# Substitutions in a minibinder against an endodeoxyribonuclease

Target endodeoxyribonuclease: MSGLTIDMPLPPSVNNLFTNLKGGGRAKSAVYKAWIEEARWHVMIAWRNAGKPEWPAETPMRLDMRLGIEGRRRDCSNCVKAIEDLLVKNLPVPDDCWNDAGSWQRDETIPGLARVTIAALEQGGSG

Starting minibinder: SLVELRERFNWTEEGLKEVAKALEKEIEKQGDKKAAEYYEKGKKSDLEGKRSNFKEALLILILNE

Computed backbone of the complex, before any changes:
Amino acid sequence: MSGLTIDMPLPPSVNNLFTNLKGGGRAKSAVYKAWIEEARWHVMIAWRNAGKPEWPAETPMRLDMRLGIEGRRRDCSNCVKAIEDLLVKNLPVPDDCWNDAGSWQRDETIPGLARVTIAALEQGGSG
Amino acid sequence: SLVELRERFNWTEEGLKEVAKALEKEIEKQGDKKAAEYYEKGKKSDLEGKRSNFKEALLILILNE
């Protein structure tokens, strides 16, 4: 059971994702929009190169992340939501695919990158 | 290839001219209206807008294959 692995640039810091609108509310910042476009390229090309895999509805999924954040200058957890949102919007995965399992960890060997693996969740019990 | 052009996309203004030529050819070949919309918007845009819109047009065309 192979997963889909995607290398993409790290998202912007959480403080730089949104900007306030004059009439109230918030909009995505220019830097966040630019990241979405670039990261979308990486996601879609990896998906295409993997043969455009699709997962049946209600398939339990896991999402694992290696985050190339150097030192302790940014919290790793601040990257997670932006990456999850990007994947759900761009890939044919079930809406709740990350509810069952996931992980993230700092990986200074890939500075500036997020390495993301998406796979069907392997069920325990018979292992 | 279109993937190779995308990877070179942000080199120079000259690179954008090469990408534009490839986009016109492939859009005509595939007849994709959405890619054409992004291409036309990019032509009317400043340098950054060209990059953004041409990137999206390329992606649509590549994924259609």

All structures and binding outcomes here are computational predictions, and none has been measured.

## Step 1: Arg6 to Phe, Leu59 to Met

The binder gets phenylalanine in place of Arg6 and methionine in place of Leu59. The arginine, in helix 1, forms a salt bridge with target Glu38 and rests on Trp41. The leucine, in helix 4, sits against target Arg40, Trp41 and Met44.

The pair is predicted to weaken binding, so the starting design stays. No reliable pose emerges, though phenylalanine could not keep the salt bridge.

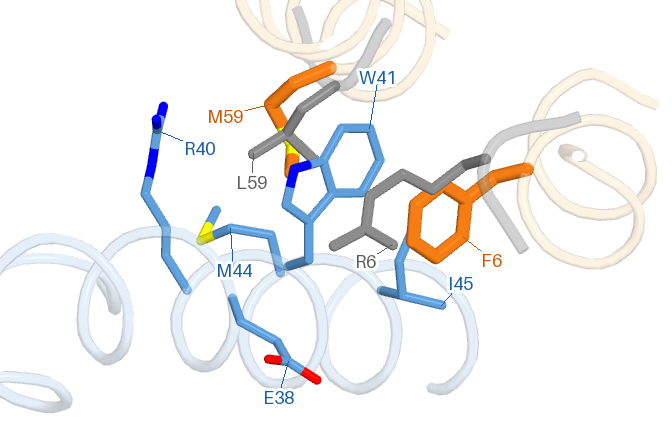
Met59 and Phe6 near target Glu38, Arg40, Trp41 and Met44, with old side chains gray, new ones orange and target residues blue. Here and below, any dashes link polar atoms that lie close in one sampled model; the discussion ignores those that don't recur across predictions.

## Step 2: Arg6 to Phe, Leu63 to Lys

Phenylalanine in place of Arg6 now comes with lysine in place of Leu63. This helix 4 leucine touches target Met44 and Arg48 and has a backbone hydrogen bond with Lys52.

Predicted affinity decreases sharply, and the binder's placement is uncertain. Lysine may be a poor neighbor for a nonpolar methionine and two positive side chains.

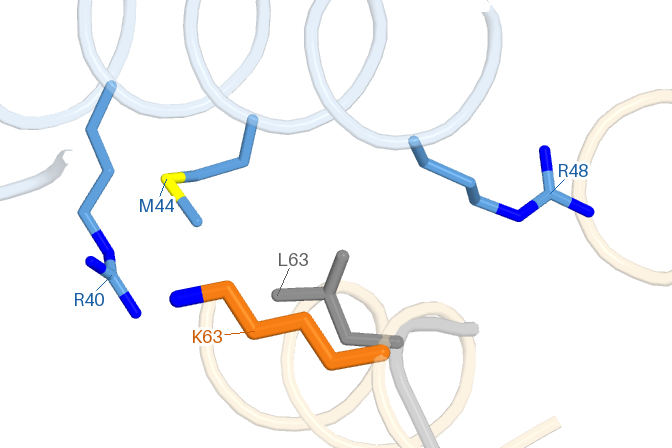
Lys63 laid onto the earlier design's pose, beside target Arg40, Met44 and Arg48.

## Step 3: Lys55 to Arg, Ile62 to Leu

Helix 4 takes arginine in place of Lys55, which only grazes target Glu38, and leucine in place of Ile62, which lies against target Trp41 and Arg48.

This is predicted to be harmful. Arg55 forms a salt bridge with target Glu38, Leu62 trades packing against target Arg48 for a backbone hydrogen bond, and binder Leu58 reaches target Trp41. These contacts don't readily explain the loss.

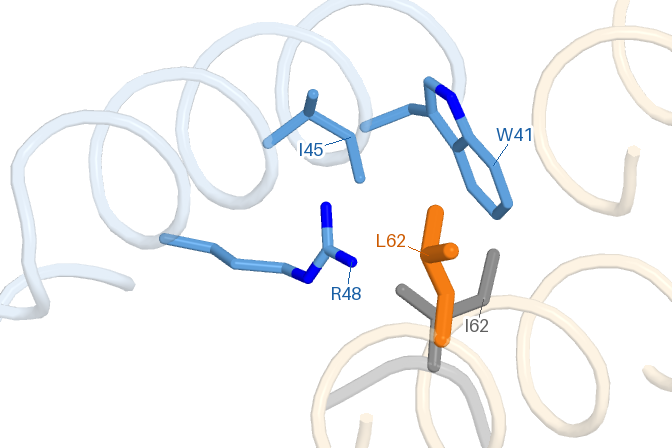
Leucine in place of Ile62, near target Trp41, Ile45 and Arg48.

## Step 4: Arg6 to Lys, Leu59 to Ala, Glu65 to Gln

This step puts lysine in place of Arg6 and alanine in place of Leu59, both neighbors of target Trp41, plus glutamine in place of Glu65. That terminal glutamate pairs with target Arg48 and has a backbone hydrogen bond with Lys52.

The combination is predicted to diminish binding greatly. There is no dependable pose, but alanine offers less packing surface and glutamine lacks the charge for a salt bridge.

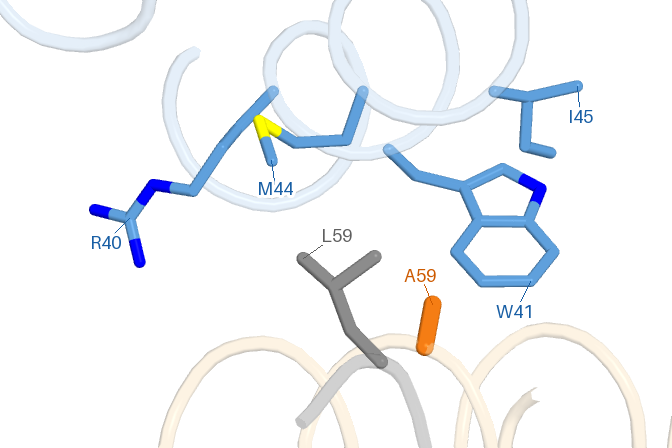
Alanine in place of Leu59, near target Arg40, Trp41, Met44 and Ile45.

## Step 5: Arg6 to Trp, Leu59 to Phe

Two binder residues touching target Trp41 become aromatic, with tryptophan in place of Arg6 and phenylalanine in place of Leu59.

Predicted affinity decreases. The new rings cannot be located with confidence, but losing the charged partner of target Glu38 may contribute.

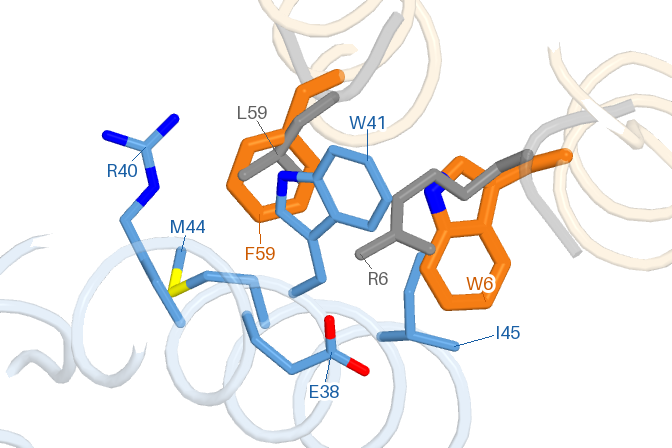
The substituted Phe59 and Trp6, near target Glu38, Arg40, Trp41 and Met44.

## Step 6: Arg6 to Phe, Phe54 to Leu, Leu63 to Lys

Phenylalanine in place of Arg6 and lysine in place of Leu63 again replace partners of target Glu38 and Met44, respectively. With them comes leucine in place of Phe54, a helix 4 residue with no consistent target contact.

The trio is predicted to be very harmful and gives no trustworthy pose. The added substitution does not rescue the pair from step 2.

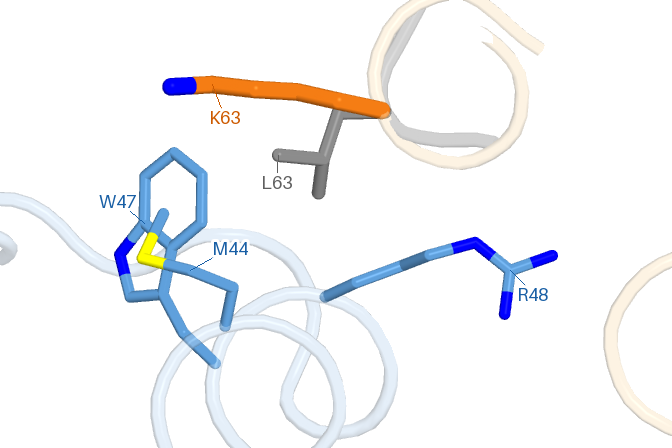
Lys63 laid onto the earlier design's pose, beside target Met44, Trp47 and Arg48.

## Step 7: Val3 to Ile, Leu63 to Ile

The binder takes isoleucine in place of both Val3 and Leu63. The valine, in helix 1, only brushes target Trp41 and Arg48, while the leucine contacts target Met44, Arg48 and Lys52.

This is predicted to boost binding, and it becomes the best design so far. Ile63 keeps the leucine's contacts, and Ile3 settles against target Ile45. The extra carbon at position 3 plausibly extends the hydrophobic contact, though neither substitution is tested alone.

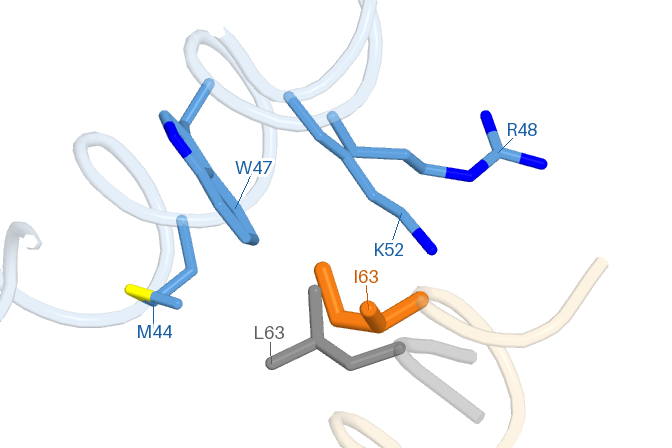
Isoleucine in place of Leu63, near target Met44, Trp47, Arg48 and Lys52.

## Step 8: Phe9 to Ala, Ile62 to Val, Ile63 to Leu

Next come alanine in place of Phe9, valine in place of Ile62 and leucine in place of Ile63. Phe9 sits in a loop without lasting target contact. Ile62 touches target Trp41 and Arg48, and Ile63 meets target Met44, Arg48 and Lys52.

Predicted affinity increases, and all three substitutions carry forward. Val62 leaves target Trp41 but keeps its packing and a backbone hydrogen bond with Arg48, while position 63 retains its contacts. Binder Ile3 now reaches target Trp41, and binder Lys55 gains packing and a salt bridge with target Glu37. The helices may seat better, but no single substitution can be credited.

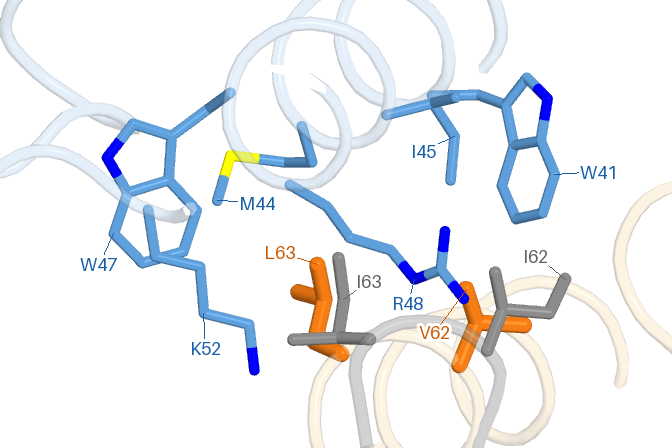
The substituted Leu63 and Val62, near target Trp41, Met44, Arg48 and Lys52.

## Step 9: Glu7 to Asp, Leu63 to Trp, Glu65 to Asp

This variant has aspartate in place of both Glu7 and Glu65, and tryptophan in place of Leu63. Glu7, in helix 1, leans on and hydrogen-bonds to target Trp41. Leu63 covers target Met44 and Arg48, and Glu65 pairs with that same arginine.

The set is predicted to weaken binding. Trp63 adds contacts with target Trp47 and Pro92, and Asp65 keeps the salt bridge, but Asp7 scarcely reaches target Trp41. The lost hydrogen bond may outweigh the broader packing.

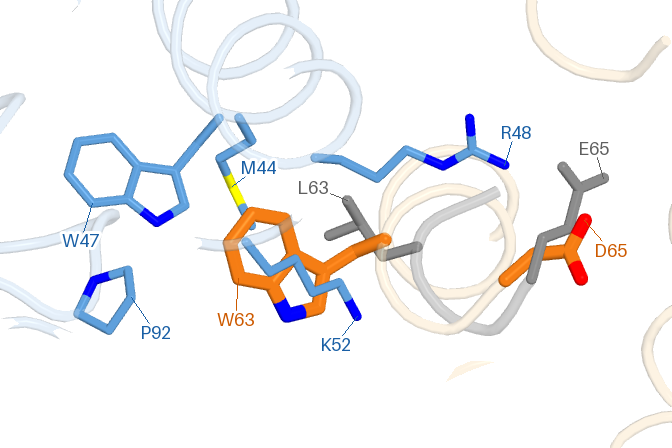
The substituted Trp63 and Asp65, near target Met44, Trp47, Arg48, Lys52 and Pro92.

## Step 10: Arg6 to Tyr, Glu7 to Gln

Helix 1 receives tyrosine in place of Arg6 and glutamine in place of Glu7. Both old residues touch target Trp41, and the arginine also pairs with Glu38.

Predicted affinity decreases steeply. Tyr6 stays on target Trp41 but offers Glu38 a hydrogen bond instead of a salt bridge. Gln7 has no stable contact, and binder Ile3 leaves target Trp41 as binder Leu58 arrives. A looser hold by helix 1 is the likely cost.

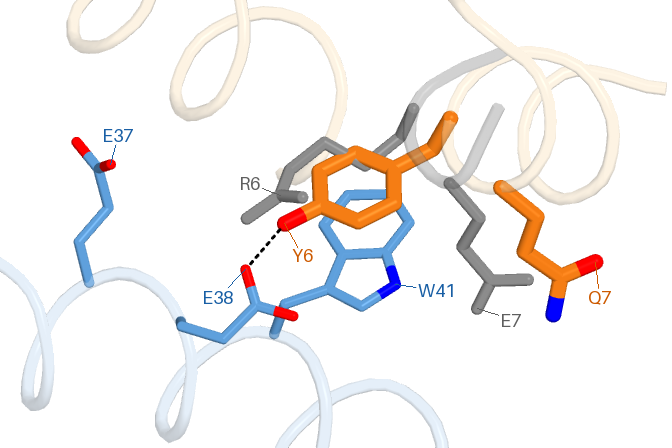
The substituted Tyr6 and Gln7, near target Glu37, Glu38 and Trp41.

## Step 11: Glu28 to Ala, Gln30 to Arg

Helix 2 gets alanine in place of Glu28 and arginine in place of Gln30. Neither old residue consistently touches the target.

The pair is predicted to be helpful and joins the best design so far. The new residues also stay off the interface. Elsewhere, binder Arg51 gains a salt bridge with target Glu37, while binder Lys55 loses its packing there but keeps its charge pairing. The benefit is presumably indirect, perhaps from alanine's helix preference or a more positive charge overall.

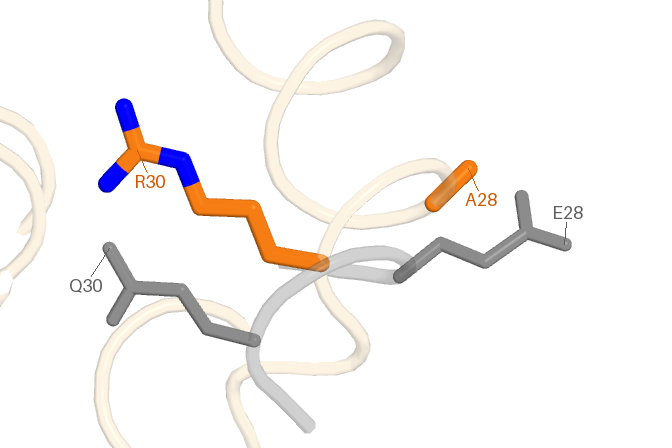
Alanine in place of Glu28 and arginine in place of Gln30, with no target residue near enough to draw.

## Step 12: Glu7 to Ala, Glu56 to Asp

The substitutions are alanine in place of Glu7, which hydrogen-bonds to target Trp41, and aspartate in place of Glu56, the helix 4 partner of target Arg40.

Together they are predicted to be very harmful. Asp56 preserves the salt bridge, but Ala7 loses contact and binder Ile3 comes off target Trp41 and Ile45. This suggests that Glu7 helps position helix 1, although the shorter Asp56 could also shift the fit.

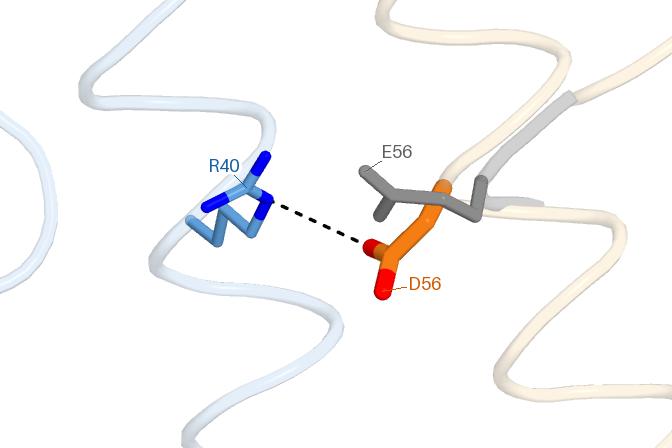
Aspartate in place of Glu56, beside target Arg40.

## Step 13: Ile3 to Leu, Leu59 to Met

Here the binder has leucine in place of Ile3, which touches target Trp41 and Ile45, and methionine in place of Leu59, which touches target Arg40, Trp41 and Met44.

This is predicted to diminish binding greatly. Both positions keep their partners, yet binder Glu7 loses its hydrogen bond to target Trp41. Salt bridges from binder Arg51 to target Glu37 and binder Lys55 to target Glu38 also disappear. Altered side-chain shapes may nudge the surrounding polar groups out of alignment.

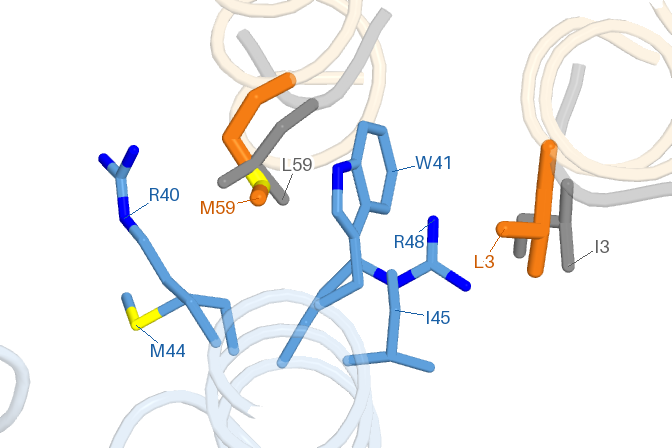
The substituted Met59 and Leu3, near target Arg40, Trp41, Met44 and Ile45.

## Step 14: Arg6 to Tyr, Val62 to Ile

Tyrosine in place of Arg6 is combined with isoleucine in place of Val62. The arginine contacts target Glu38 and Trp41, and the valine contacts target Arg48.

Predicted affinity decreases by a wide margin. Both new residues touch target Trp41, but target Glu38 loses its salt bridges to binder positions 6 and 55. Binder Ile3 leaves target Ile45, and binder Glu7 loses its hydrogen bond. Added packing apparently cannot make up for these losses.

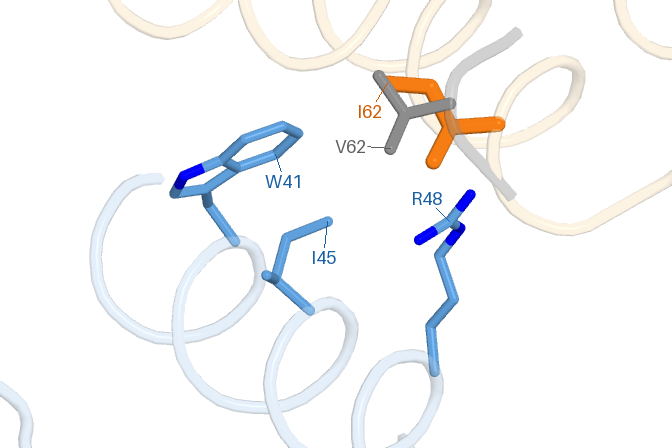
Isoleucine in place of Val62, near target Trp41, Ile45 and Arg48.

## Step 15: Leu59 to Thr, Leu63 to Phe

Helix 4 takes threonine in place of Leu59 and phenylalanine in place of Leu63. Between them, these leucines cover target Arg40, Trp41, Met44 and Arg48.

The pair is predicted to weaken binding severely. Thr59 no longer reaches target Arg40, and Phe63 exchanges target Arg48 for Trp47. Leucine probably fits the nonpolar stems of those arginines better.

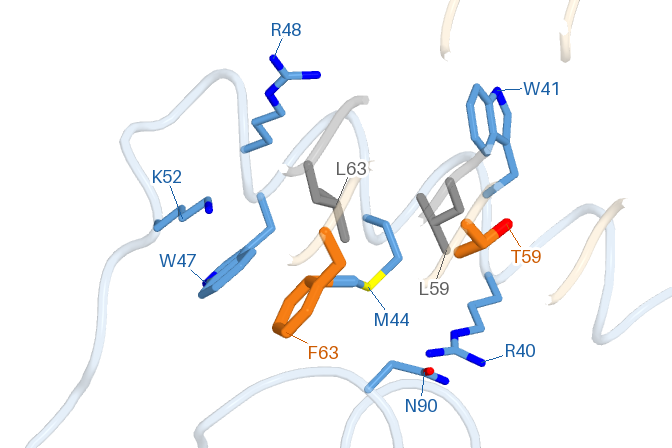
The substituted Phe63 and Thr59, near target Arg40, Trp41, Met44, Trp47 and Arg48.

## Step 16: Arg51 to Leu, Glu56 to Met, Leu63 to Asn

This step puts leucine in place of Arg51, methionine in place of Glu56 and asparagine in place of Leu63, all in helix 4. The first two old residues pair with target Glu37 and Arg40, respectively, and the third rests on target Met44 and Arg48.

The result is predicted to be very harmful, with no reliable pose. Removing two complementary charges while making a hydrophobic contact polar is a plausible cause.

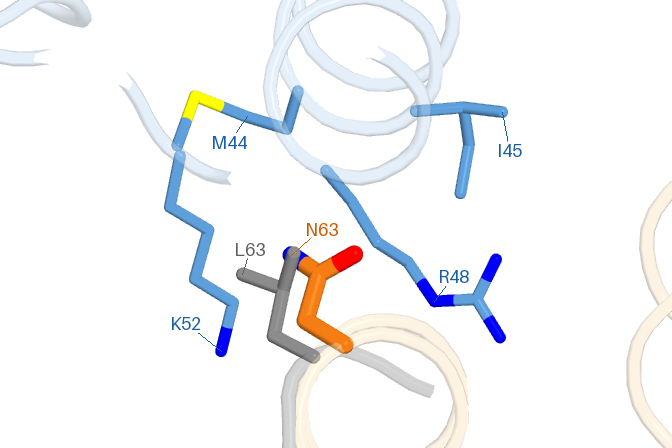
Asn63 laid onto the earlier design's pose, beside target Met44, Ile45, Arg48 and Lys52.

## Step 17: Ile3 to Tyr, Leu59 to Tyr

The binder gets tyrosine in place of both Ile3 and Leu59, which together cover target Arg40, Trp41, Met44 and Ile45.

Predicted affinity decreases sharply. The rings may be too bulky for these positions, though the pose is too uncertain to show it.

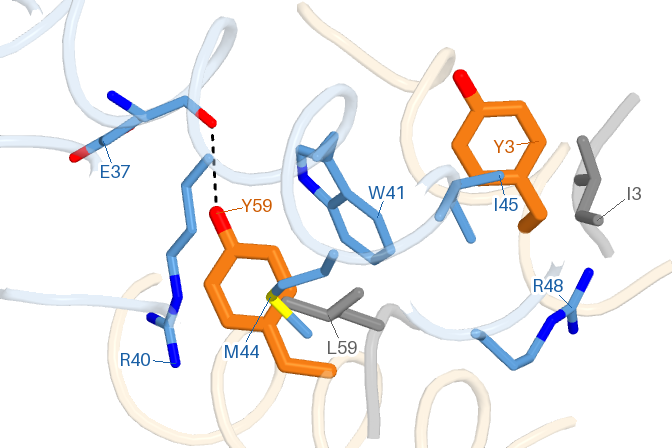
The substituted Tyr59 and Tyr3, near target Arg40, Trp41, Met44 and Ile45.

## Step 18: Glu7 to Ala, Lys55 to Asp

Alanine in place of Glu7 comes with aspartate in place of Lys55. The glutamate contacts target Trp41, and the lysine bridges target Glu37 and Glu38.

This is predicted to diminish binding. Ala7 and binder Ile3 lose target Trp41, while Asp55 touches and hydrogen-bonds to it and binder Leu58 moves against it. These gains probably fall short of replacing the helix 1 contacts and the lysine's salt bridges.

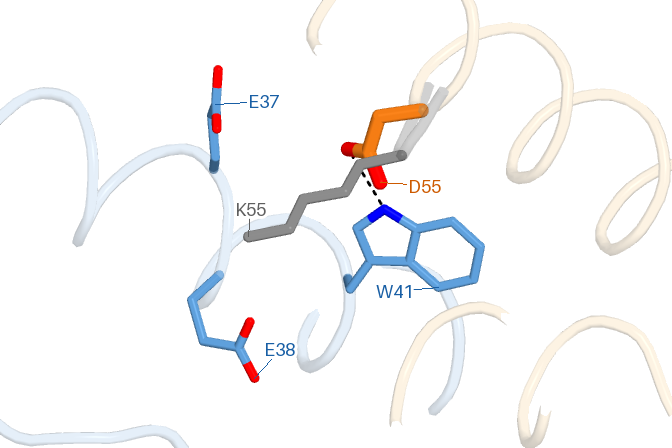
Aspartate in place of Lys55, near target Glu37, Glu38 and Trp41.

## The final design and what this target wants

The best design overall comes from step 11: SLIELRERANWTEEGLKEVAKALEKEIAKRGDKKAAEYYEKGKKSDLEGKRSNFKEALLILVLNE

It differs from the start at Ile3, Ala9, Ala28, Arg30 and Val62, which together are predicted to strengthen binding greatly. Its interface is modelled with confidence.

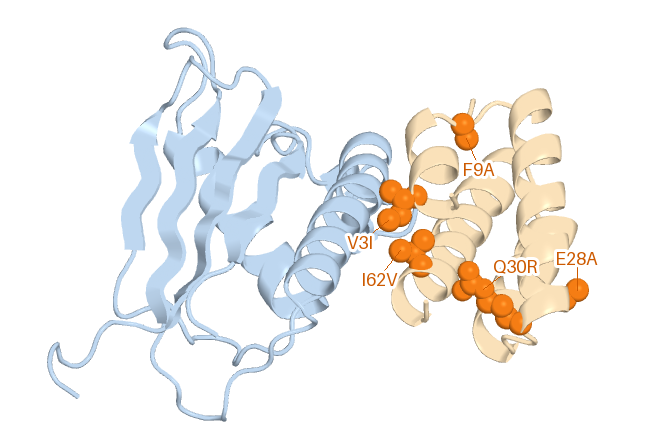
The final complex, with the target pale blue, the binder pale orange and side chains that differ from the start as orange spheres.

The predictions favor aliphatic side chains over the target's helical patch around Trp41, Met44, Ile45 and Arg48. On the binder, that means isoleucine at 3, leucine at 59, valine at 62, and leucine or isoleucine at 63.

Around that patch they favor complementary polar groups. Binder Arg6, Arg51 and Lys55 meet target Glu37 and Glu38, while binder Glu56 and Glu65 meet target Arg40 and Arg48. Binder Glu7 supplies a hydrogen bond to target Trp41.

Because substitutions always come in groups, preferences at single positions remain inferences. With that caution, the predictions argue against aromatics at binder positions 3, 6, 59 and 63, polar residues at 63, any of the tested replacements for Glu7 or Leu59, and removing or reversing the paired charges. They favor a close aliphatic fit that leaves the surrounding salt bridges and hydrogen bonds intact.